Client: The target is a bacterial flavin reductase like domain-containing protein: MKEVSYKDLKFNPFNLLGKEWMLLSAGNEPDGCNTMTISWGHLGCIWGHNDPTVVVYIRPNRYTKTFVDKEDYFTLCVMDASFKKQMAYLGSVSGRDEDKIGKTGLTKVFAENSIYFKEAKLVLVCKKQYAADLKESGFIDKEVFDQAYPNGDLHTMYVGKIEKILVRDDEYLGK

The starting nanobody, numbered sequentially, is: QVQLQESGGGLVQAGGSLRLSCAASGNIFNTPITGWYRQAPGKEREFVAAIIDESITFYADSVKGRFTISRDNAKNTVYLQMNSLKPEDTAVYYCASDLGDYWGQGTQVTVSS

This is the structural model for those sequences.
């Protein structure tokens, strides 16, 4: 994989998140790691003129949250469509009771202050800058809250600075 | 907005069958995955089955060979056919879409011995 600038990226973010999905991962080699599949999030800029950031959301009962809360970094991996079943599995089962990463055959890479997957087409290496729980009182459209959180399991929002971007090929580049 | 409604739960004797339905309304499935989860009293919610598109399925080991997930896109509905039910299958069954982003209210399944 090669490192690129955020200025070279070209893709539809709604397709990247909503159709292609991403693996959200955190951890380190001595203490272990975990991953989950996400389809919700944001790509943008905040707290600087040229500081690209992501926003990700994690429900309180997800095992990956314990790793994201502990680590300074997390990664987002976009995978080829041939991995869709593995991504669905990783988003559907908990890593608390089984080695779900091992069952997928994905190759862990402990690098860039975190963990990502060798098979990824795009890797965003993110340093956490801000975390806050969503609050019921913040929902101006109450129907959104009622549909998303009938069990009161409000997401924690994480903002991460994108410090490094790795690509496998030119698919996400604007040349 | 997304709304998911489960139906088909009830009381059944061990060895019996039930078919659960998850009907979706609104502008709902922009992603091709729907899943079933269950929660027994005093336990964490656990994965049961999922379907990607109309054909790619996967199951928890505890239900393989007994449960079948299927999808009818014309009706915007996903089914869980549960055969050879055991008392251990007693739980509230939840339908979820979009990798657990939206959930139904649940339907009770009780399997008596």
């Amino acid at each position: 994989m090669k490192e690129v600038s955020y200025k070279d990226l070209k893709f539809n973010p709604f397709n990247l998140l909503g159709k292609e999905w991403m693996l959200l991962s955190a951890g380190n080699e001595p203490d272990g790691c975990n991953t989950m599949t996400i389809s919700w999030g944001h790509l943008g800029c905040i707290w600087g003129h040229n500081d690209p950031t992501v926003v990700v959301y994690i429900r309180p009962n997800r095992y990956t949250k314990t790793f994201v809360d502990k680590e300074d970094y997390f990664t987002l991996c976009v995978m080829d469509a041939s991995f869709k079943k593995q991504m669905a599995y990783l988003g559907s089962v908990s890593g608390r009771d089984e080695d779900k990463i091992g069952k997928t055959g994905l190759t862990k890479v402990f690098a860039e202050n975190s963990i990502y997957f060798k098979e990824a087409k795009l890797v965003l290496v993110c340093k956490k800058q801000y975390a806050a729980d969503l609050k019921e009182s913040g929902f101006i459209d109450k129907e959104v809250f009622d549909q998303a959180y009938p069990n009161g399991d409000l997401h924690t929002m994480y903002v991460g600075k994108i410090e490094k971007i790795l690509v496998r090929d030119d698919e996400y580049l604007g040349k | 907005q997304v709304q998911l409604q489960e139906s088909g739960g009830g009381l059944v004797q061990a060895g019996g069958s039930l078919r659960l339905s998850c009907a979706a309304s609104g502008n709902i499935f922009n992603t091709p995955i729907t899943g079933w989860y269950r929660q027994a009293p005093g336990k964490e919610r656990e994965f049961v089955a999922a379907i990607i598109d109309e054909s790619i399925t996967f199951y928890a080991d505890s239900v393989k060979g007994r449960f079948t997930i299927s999808r009818d896109n014309a009706k915007n509905t996903v089914y869980l056919q549960m055969n050879s039910l055991k008392p251990e299958d007693t739980a509230v069954y939840y339908c979820a879409s979009d990798l657990g982003d939206y959930w139904g209210q649940g339907t009770q399944v009780t399997v008596s011995s």

Consultant: Everything I say about structures and binding comes from computational prediction, not measurement.

Client: Hypothetically, would T57N/L99F make this binder worse or better?

Consultant: Far better, as predicted. In CDR3, Phe99 keeps leucine's packing against target Trp21 and Thr37, trades Ile38 for Gly91, and adds a backbone hydrogen bond to Arg62. Asn57 in CDR2, like threonine, only grazes target Lys85. The ring plausibly fills its site better, though the replacements come together. This mutant becomes the current lead.

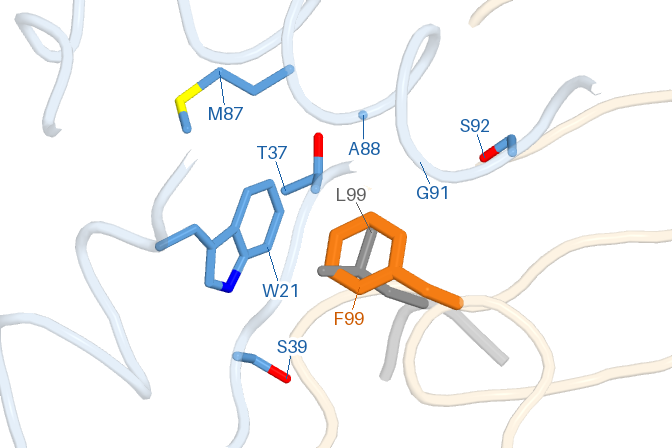
L99F, old side chain gray and new orange, with target residues including Trp21, Thr37 and Gly91 in blue. Throughout, dashed lines are the polar contacts of just the one model drawn; the text counts only contacts that most of the models share.

Client: Verdict on N30F/I52L?

Consultant: Detrimental in the prediction. In CDR2, Leu52 keeps target Lys84 but loses isoleucine's contacts with Trp21 and Ala88, and binder Asp101 loses its hydrogen bond to target His155. CDR1 position 30 makes no stable contact either way. Neither replacement can be blamed alone.

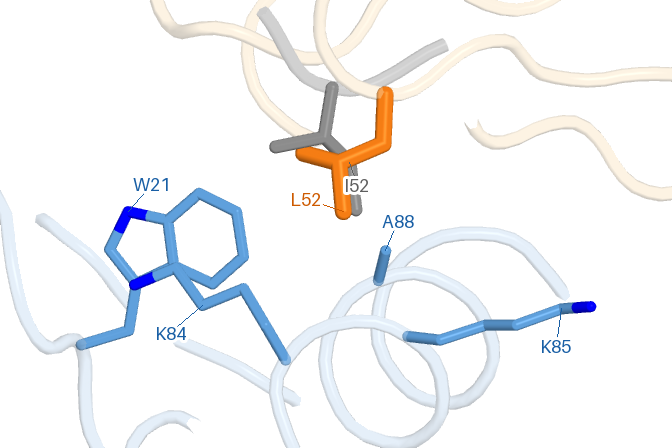
I52L with target Trp21, Lys84 and Ala88.

Client: If D101Y were made, would binding suffer?

Consultant: Yes, predicted binding suffers. In CDR3, Tyr101 retains packing on target Trp40 and the backbone bond to Arg59, but forfeits aspartate's salt bridge to Arg59 and hydrogen bond to His155. A small acid seems to suit this basic neighborhood.

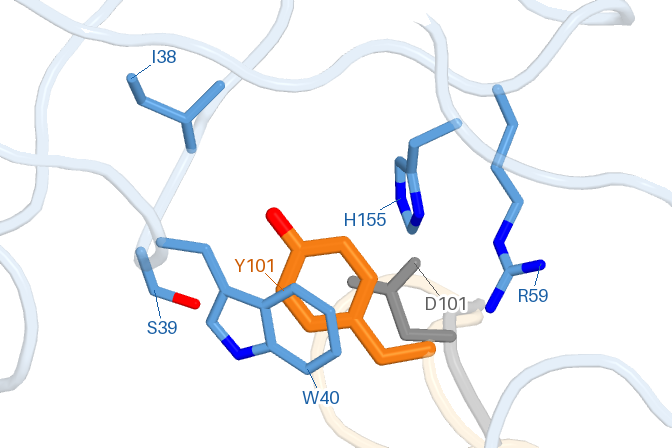
D101Y with target Trp40, Arg59 and His155.

Client: How does F99L/G100Q look for binding?

Consultant: Poor; modelled binding deteriorates. Binder Leu99 exchanges target Gly91 for Ile38 and Ser39, while Gln100 hydrogen-bonds to Arg59 and Gly91 where glycine did little. However, binder Ile52 loses target Trp21 and Lys84, and binder Phe58 loses Ser92. Gains in CDR3 may be costing CDR2 its fit.

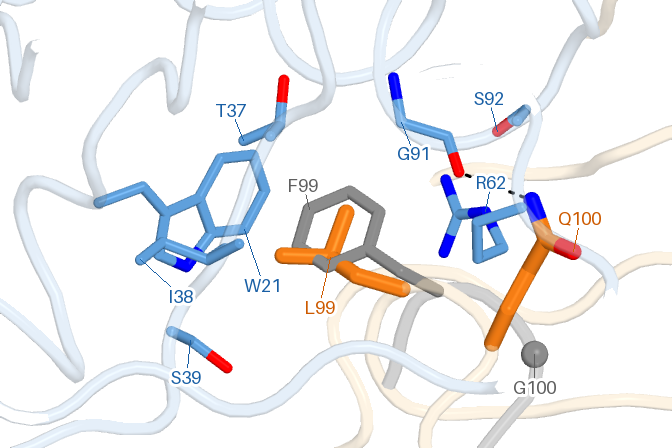
F99L/G100Q with target Trp21, Thr37, Arg62 and Gly91.

Client: Describe the change in predicted affinity from I33Y/I56D.

Consultant: Predicted affinity falls. In CDR1, Tyr33 keeps target Ala88 and adds Trp21 and a hydrogen bond to Ser92. In CDR2, Asp56 swaps packing along target Lys84 and Lys85 for a salt bridge to Lys85. Lysines have long nonpolar stems, and covering them may be worth more than an exposed charge pair.

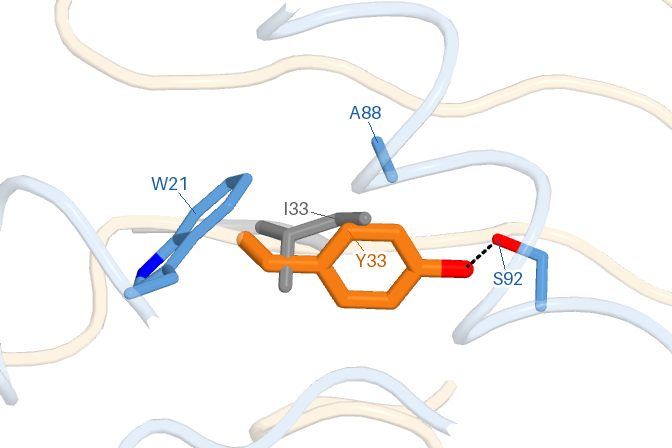
I33Y with target Trp21, Ala88 and Ser92.

Client: Does F29S/I52L/G100P make the binder stick better?

Consultant: Yes, it improves predicted binding, and all three replacements enter the current lead. Binder Pro100 gains a backbone bond to target Arg62, and neighboring Phe99 extends to Ile38 and Ser39. Binder Leu52 loses Trp21 but holds Lys84 and Ala88, while position 29 stays off the interface. Proline may stiffen CDR3 usefully, although nothing isolates its effect.

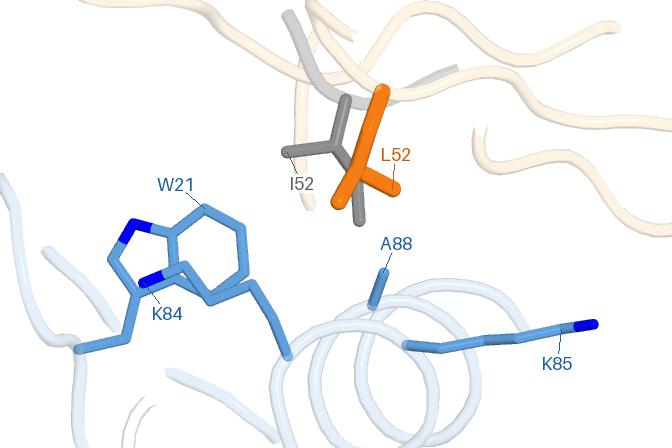
I52L with target Trp21, Lys84 and Ala88.

Client: Would I56T/F99I make it worse or better?

Consultant: Far worse, by prediction. Binder Thr56 still touches target Lys85, but Ile99 loses Ile38, Gly91 and the backbone bond to Arg62. Binder Phe58 also leaves target Ser92. A shorter, branched side chain probably cannot span the ring's site.

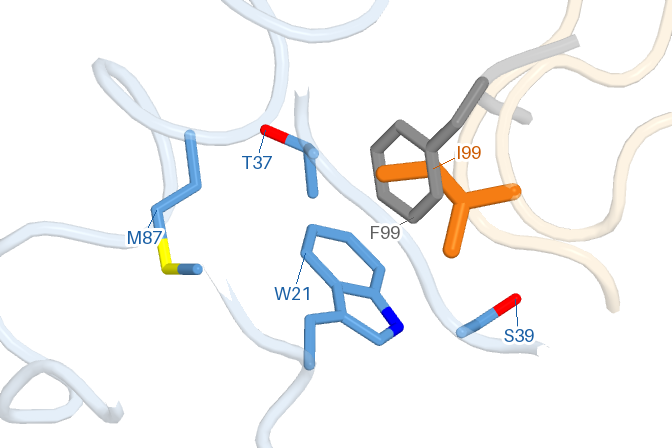
F99I with target Trp21, Thr37 and Ser39, the old binder laid onto the new pose.

Client: Your verdict on D98W/D101M?

Consultant: Strongly detrimental to computed binding. Binder Trp98 reaches target Gly91, where aspartate only brushed Ser92, but Met101 gives up the backbone bond to Arg59 and scarcely meets Trp40. Binder Phe99 loses Arg62 and Gly91, and Tyr102 loses Trp40, suggesting that CDR3 sits less securely.

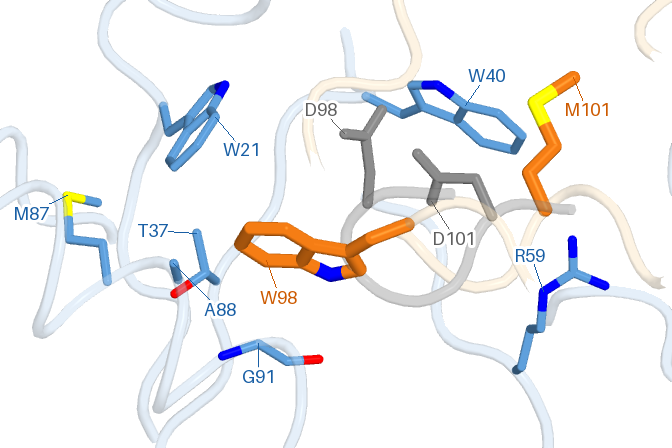
D98W/D101M with target Trp40, Arg59 and Gly91.

Client: Would binding suffer with I56E/F58I?

Consultant: Yes, it is expected to. Binder Glu56 keeps packing on target Lys85 and adds a salt bridge. Binder Ile58 holds Ala88 and Tyr89 but misses Ser92, which phenylalanine reached. The added charge pair apparently does not make up for less aromatic coverage of this helix.

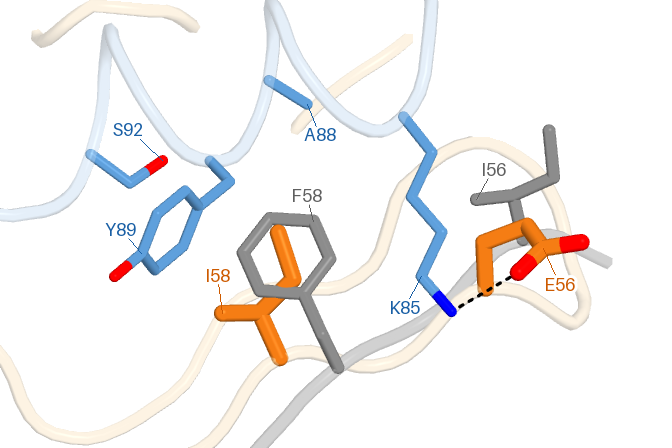
I56E/F58I with target Lys85, Ala88, Tyr89 and Ser92.

Client: How does L52D/D101H look?

Consultant: Very poor; predicted binding deteriorates sharply. Binder His101 keeps target Trp40 and Arg59 and adds a hydrogen bond to His155. Binder Asp52 leaves Lys84 and Ala88 for Trp21, and Ile56 loses Lys85. A charge beside nonpolar surface may unsettle CDR2, though losing the acid at 101 could also matter.

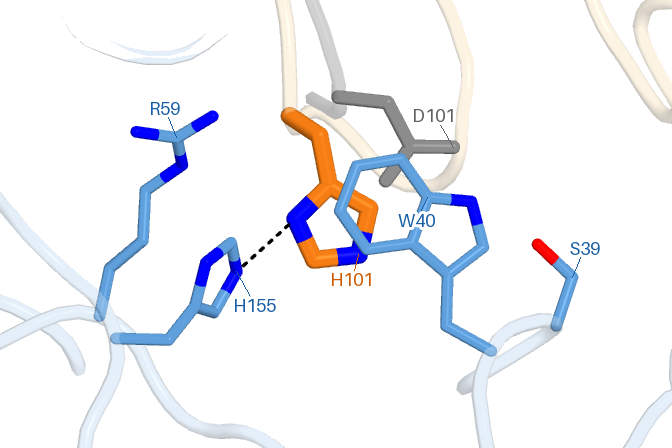
D101H with target Trp40, Arg59 and His155.

Client: What happens to predicted affinity with P32K/F58R/F99V?

Consultant: Predicted affinity falls steeply, and no reliable bound arrangement emerges, so I cannot describe new contacts. The mutant removes binder Pro32 from target Trp21, along with both interface rings at 58 and 99. Two positive charges and a small valine are probably poor substitutes for that packing.

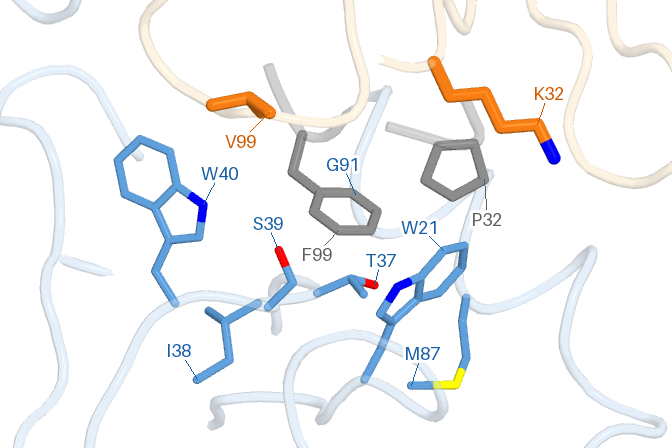
P32K/F99V laid onto the earlier design's pose, with target Trp21, Thr37 and Gly91.

Client: Does L52A/N57Q help it stick?

Consultant: No, predicted binding stays roughly where it was, and the current lead stands. Binder Ala52 gives up target Lys84 and Ala88, while Ile56 picks up Lys84. Binder Gln57 skims Lys85 as asparagine did. Bulk at 52 therefore seems dispensable.

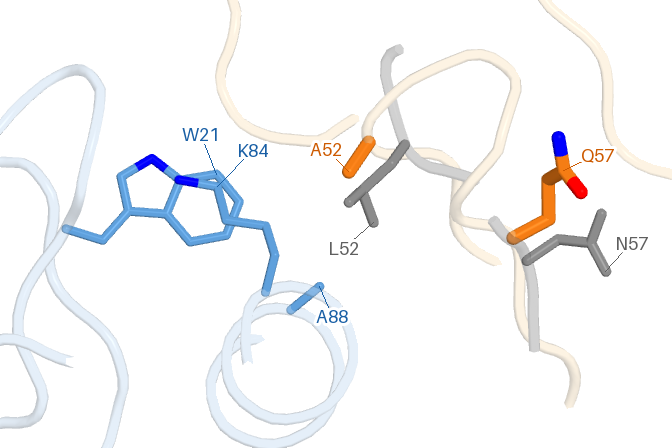
L52A/N57Q with target Trp21, Lys84 and Ala88.

Client: Is D98Y/D101I for the worse or the better?

Consultant: Much worse in the model. Binder Tyr98 gains a hydrogen bond to target Ser92, and Ile101 holds Arg59 but loses Trp40. Binder Phe99 loses Ile38 and its bond to Arg62. Again, replacing both aspartates with larger, uncharged residues appears to disturb the loop.

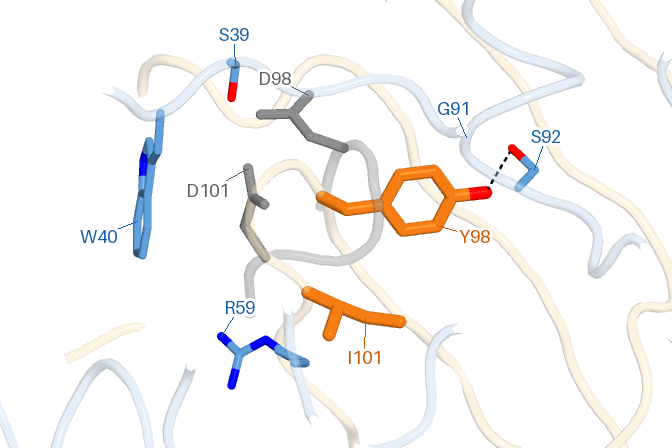
D98Y/D101I with target Trp40, Arg59 and Ser92.

Client: And the verdict on P32V?

Consultant: Beneficial, as predicted, so it joins the current lead. Binder Val32 actually loses proline's steady contact with target Trp21. Elsewhere, binder Asp101 gains packing on Arg59 and a salt bridge to Arg62, and Ile56 reaches Lys84. The benefit looks indirect, perhaps from a more flexible CDR1 letting the other loops settle.

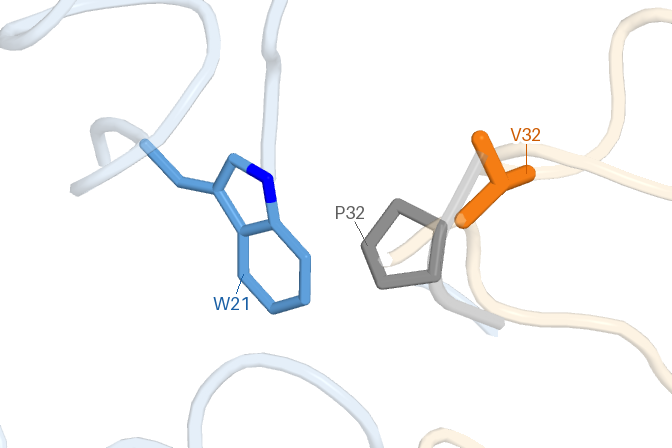
P32V with target Trp21.

Client: If L52E/D101N were made, would binding suffer?

Consultant: Yes, predicted binding suffers badly. Binder Asn101 keeps the backbone bond to target Arg59 and gains a hydrogen bond to His155, but loses the salt bridges to Arg59 and Arg62. Binder Glu52 retains Trp21 and loses Lys84. Asparagine has nearly aspartate's shape, which points to charge, though Glu52 may share the blame.

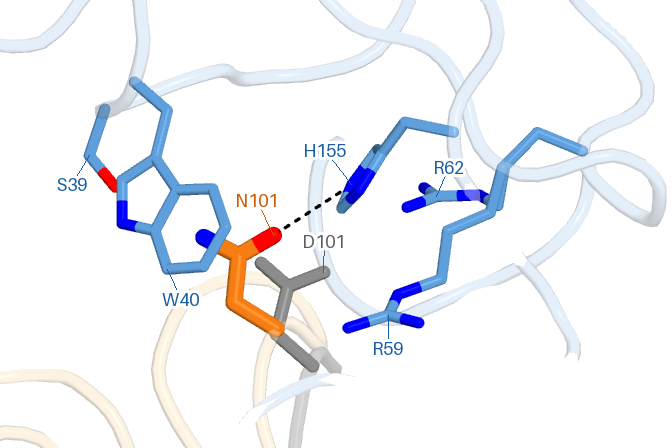
D101N with target Trp40, Arg59, Arg62 and His155.

Client: How about L52E/F99W?

Consultant: Very poor; modelled binding drops markedly. Binder Trp99 largely preserves phenylalanine's contacts and hydrogen-bonds to target Ser39, but Pro100 loses its bond to Arg62. Binder Glu52 again loses Lys84. Every mutant with an acid at 52 fares far worse, so the larger ring is not necessarily responsible.

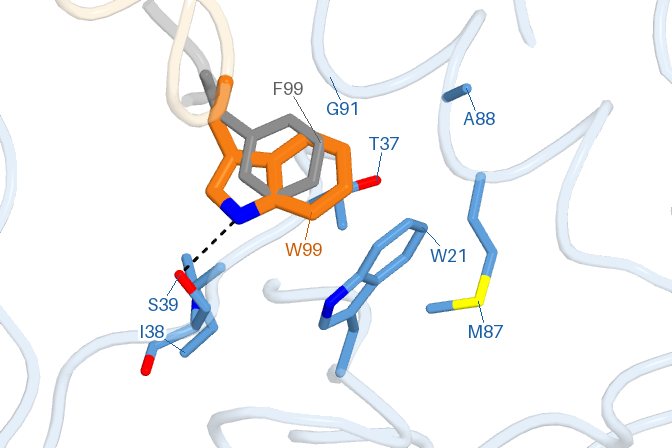
F99W with target Trp21, Thr37, Ile38 and Ser39.

Client: Describe the change in predicted affinity from I33L/T34M.

Consultant: Predicted affinity rises, and both replacements are kept. Binder Leu33 rests on target Ala88 as isoleucine did, and position 34 has no lasting contact before or after. Binder Asp101 even loses its salt bridge to Arg62. The contacts do not explain this gain.

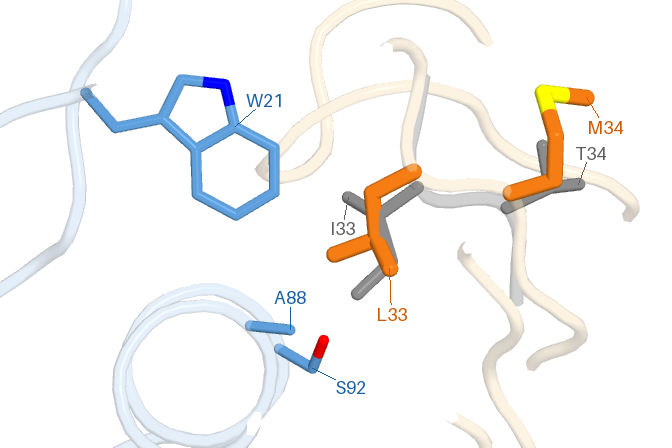
I33L/T34M with target Trp21, Ala88 and Ser92.

Client: Which design is best overall?

Consultant: That mutant, carrying F29S/P32V/I33L/T34M/I52L/T57N/L99F/G100P. It is predicted to bind far better than the starting nanobody, with a confidently modelled interface: QVQLQESGGGLVQAGGSLRLSCAASGNISNTVLMGWYRQAPGKEREFVAAILDESINFYADSVKGRFTISRDNAKNTVYLQMNSLKPEDTAVYYCASDFPDYWGQGTQVTVSS

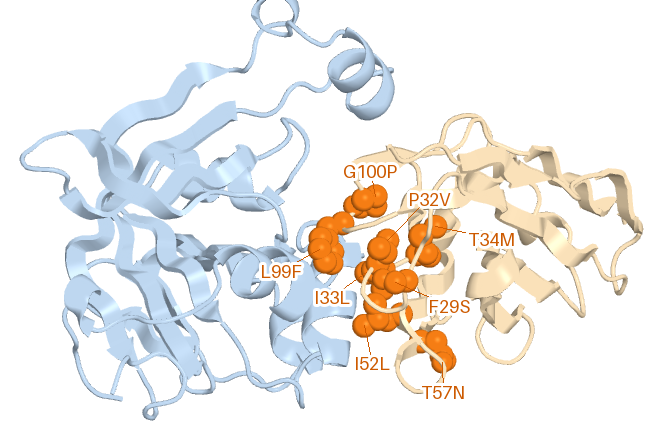
The final complex, target pale blue and binder pale orange, with side chains that differ from the start as orange spheres.

Client: What does this target want from a binder?

Consultant: The predictions favor nonpolar packing beside a well-placed acid. In CDR3, they prefer phenylalanine at 99 against target Trp21, Thr37, Ile38 and Gly91, and aspartate at 101 against Trp40 and Arg59. Binder Phe99 and Pro100 bond to target Arg62 through their backbones, while Tyr102 covers Trp40, Gln147 and Ala148.

Along target Lys84 to Val93, they favor hydrophobic residues: binder Leu33 on Ala88, Ile56 on the lysine stems and Phe58 across Ala88, Tyr89 and Ser92, supported by framework Phe47 on Ser92 and Val93. Binder position 52 accepts leucine or alanine, and valine beats proline at 32.

They disfavor replacing binder Asp101 and, on evidence from combined replacements, acids at 52 or 56, large rings at 98, and smaller nonaromatic residues at 58 or 99. An added hydrogen bond or salt bridge is no guarantee of better predicted binding, especially when existing packing is lost.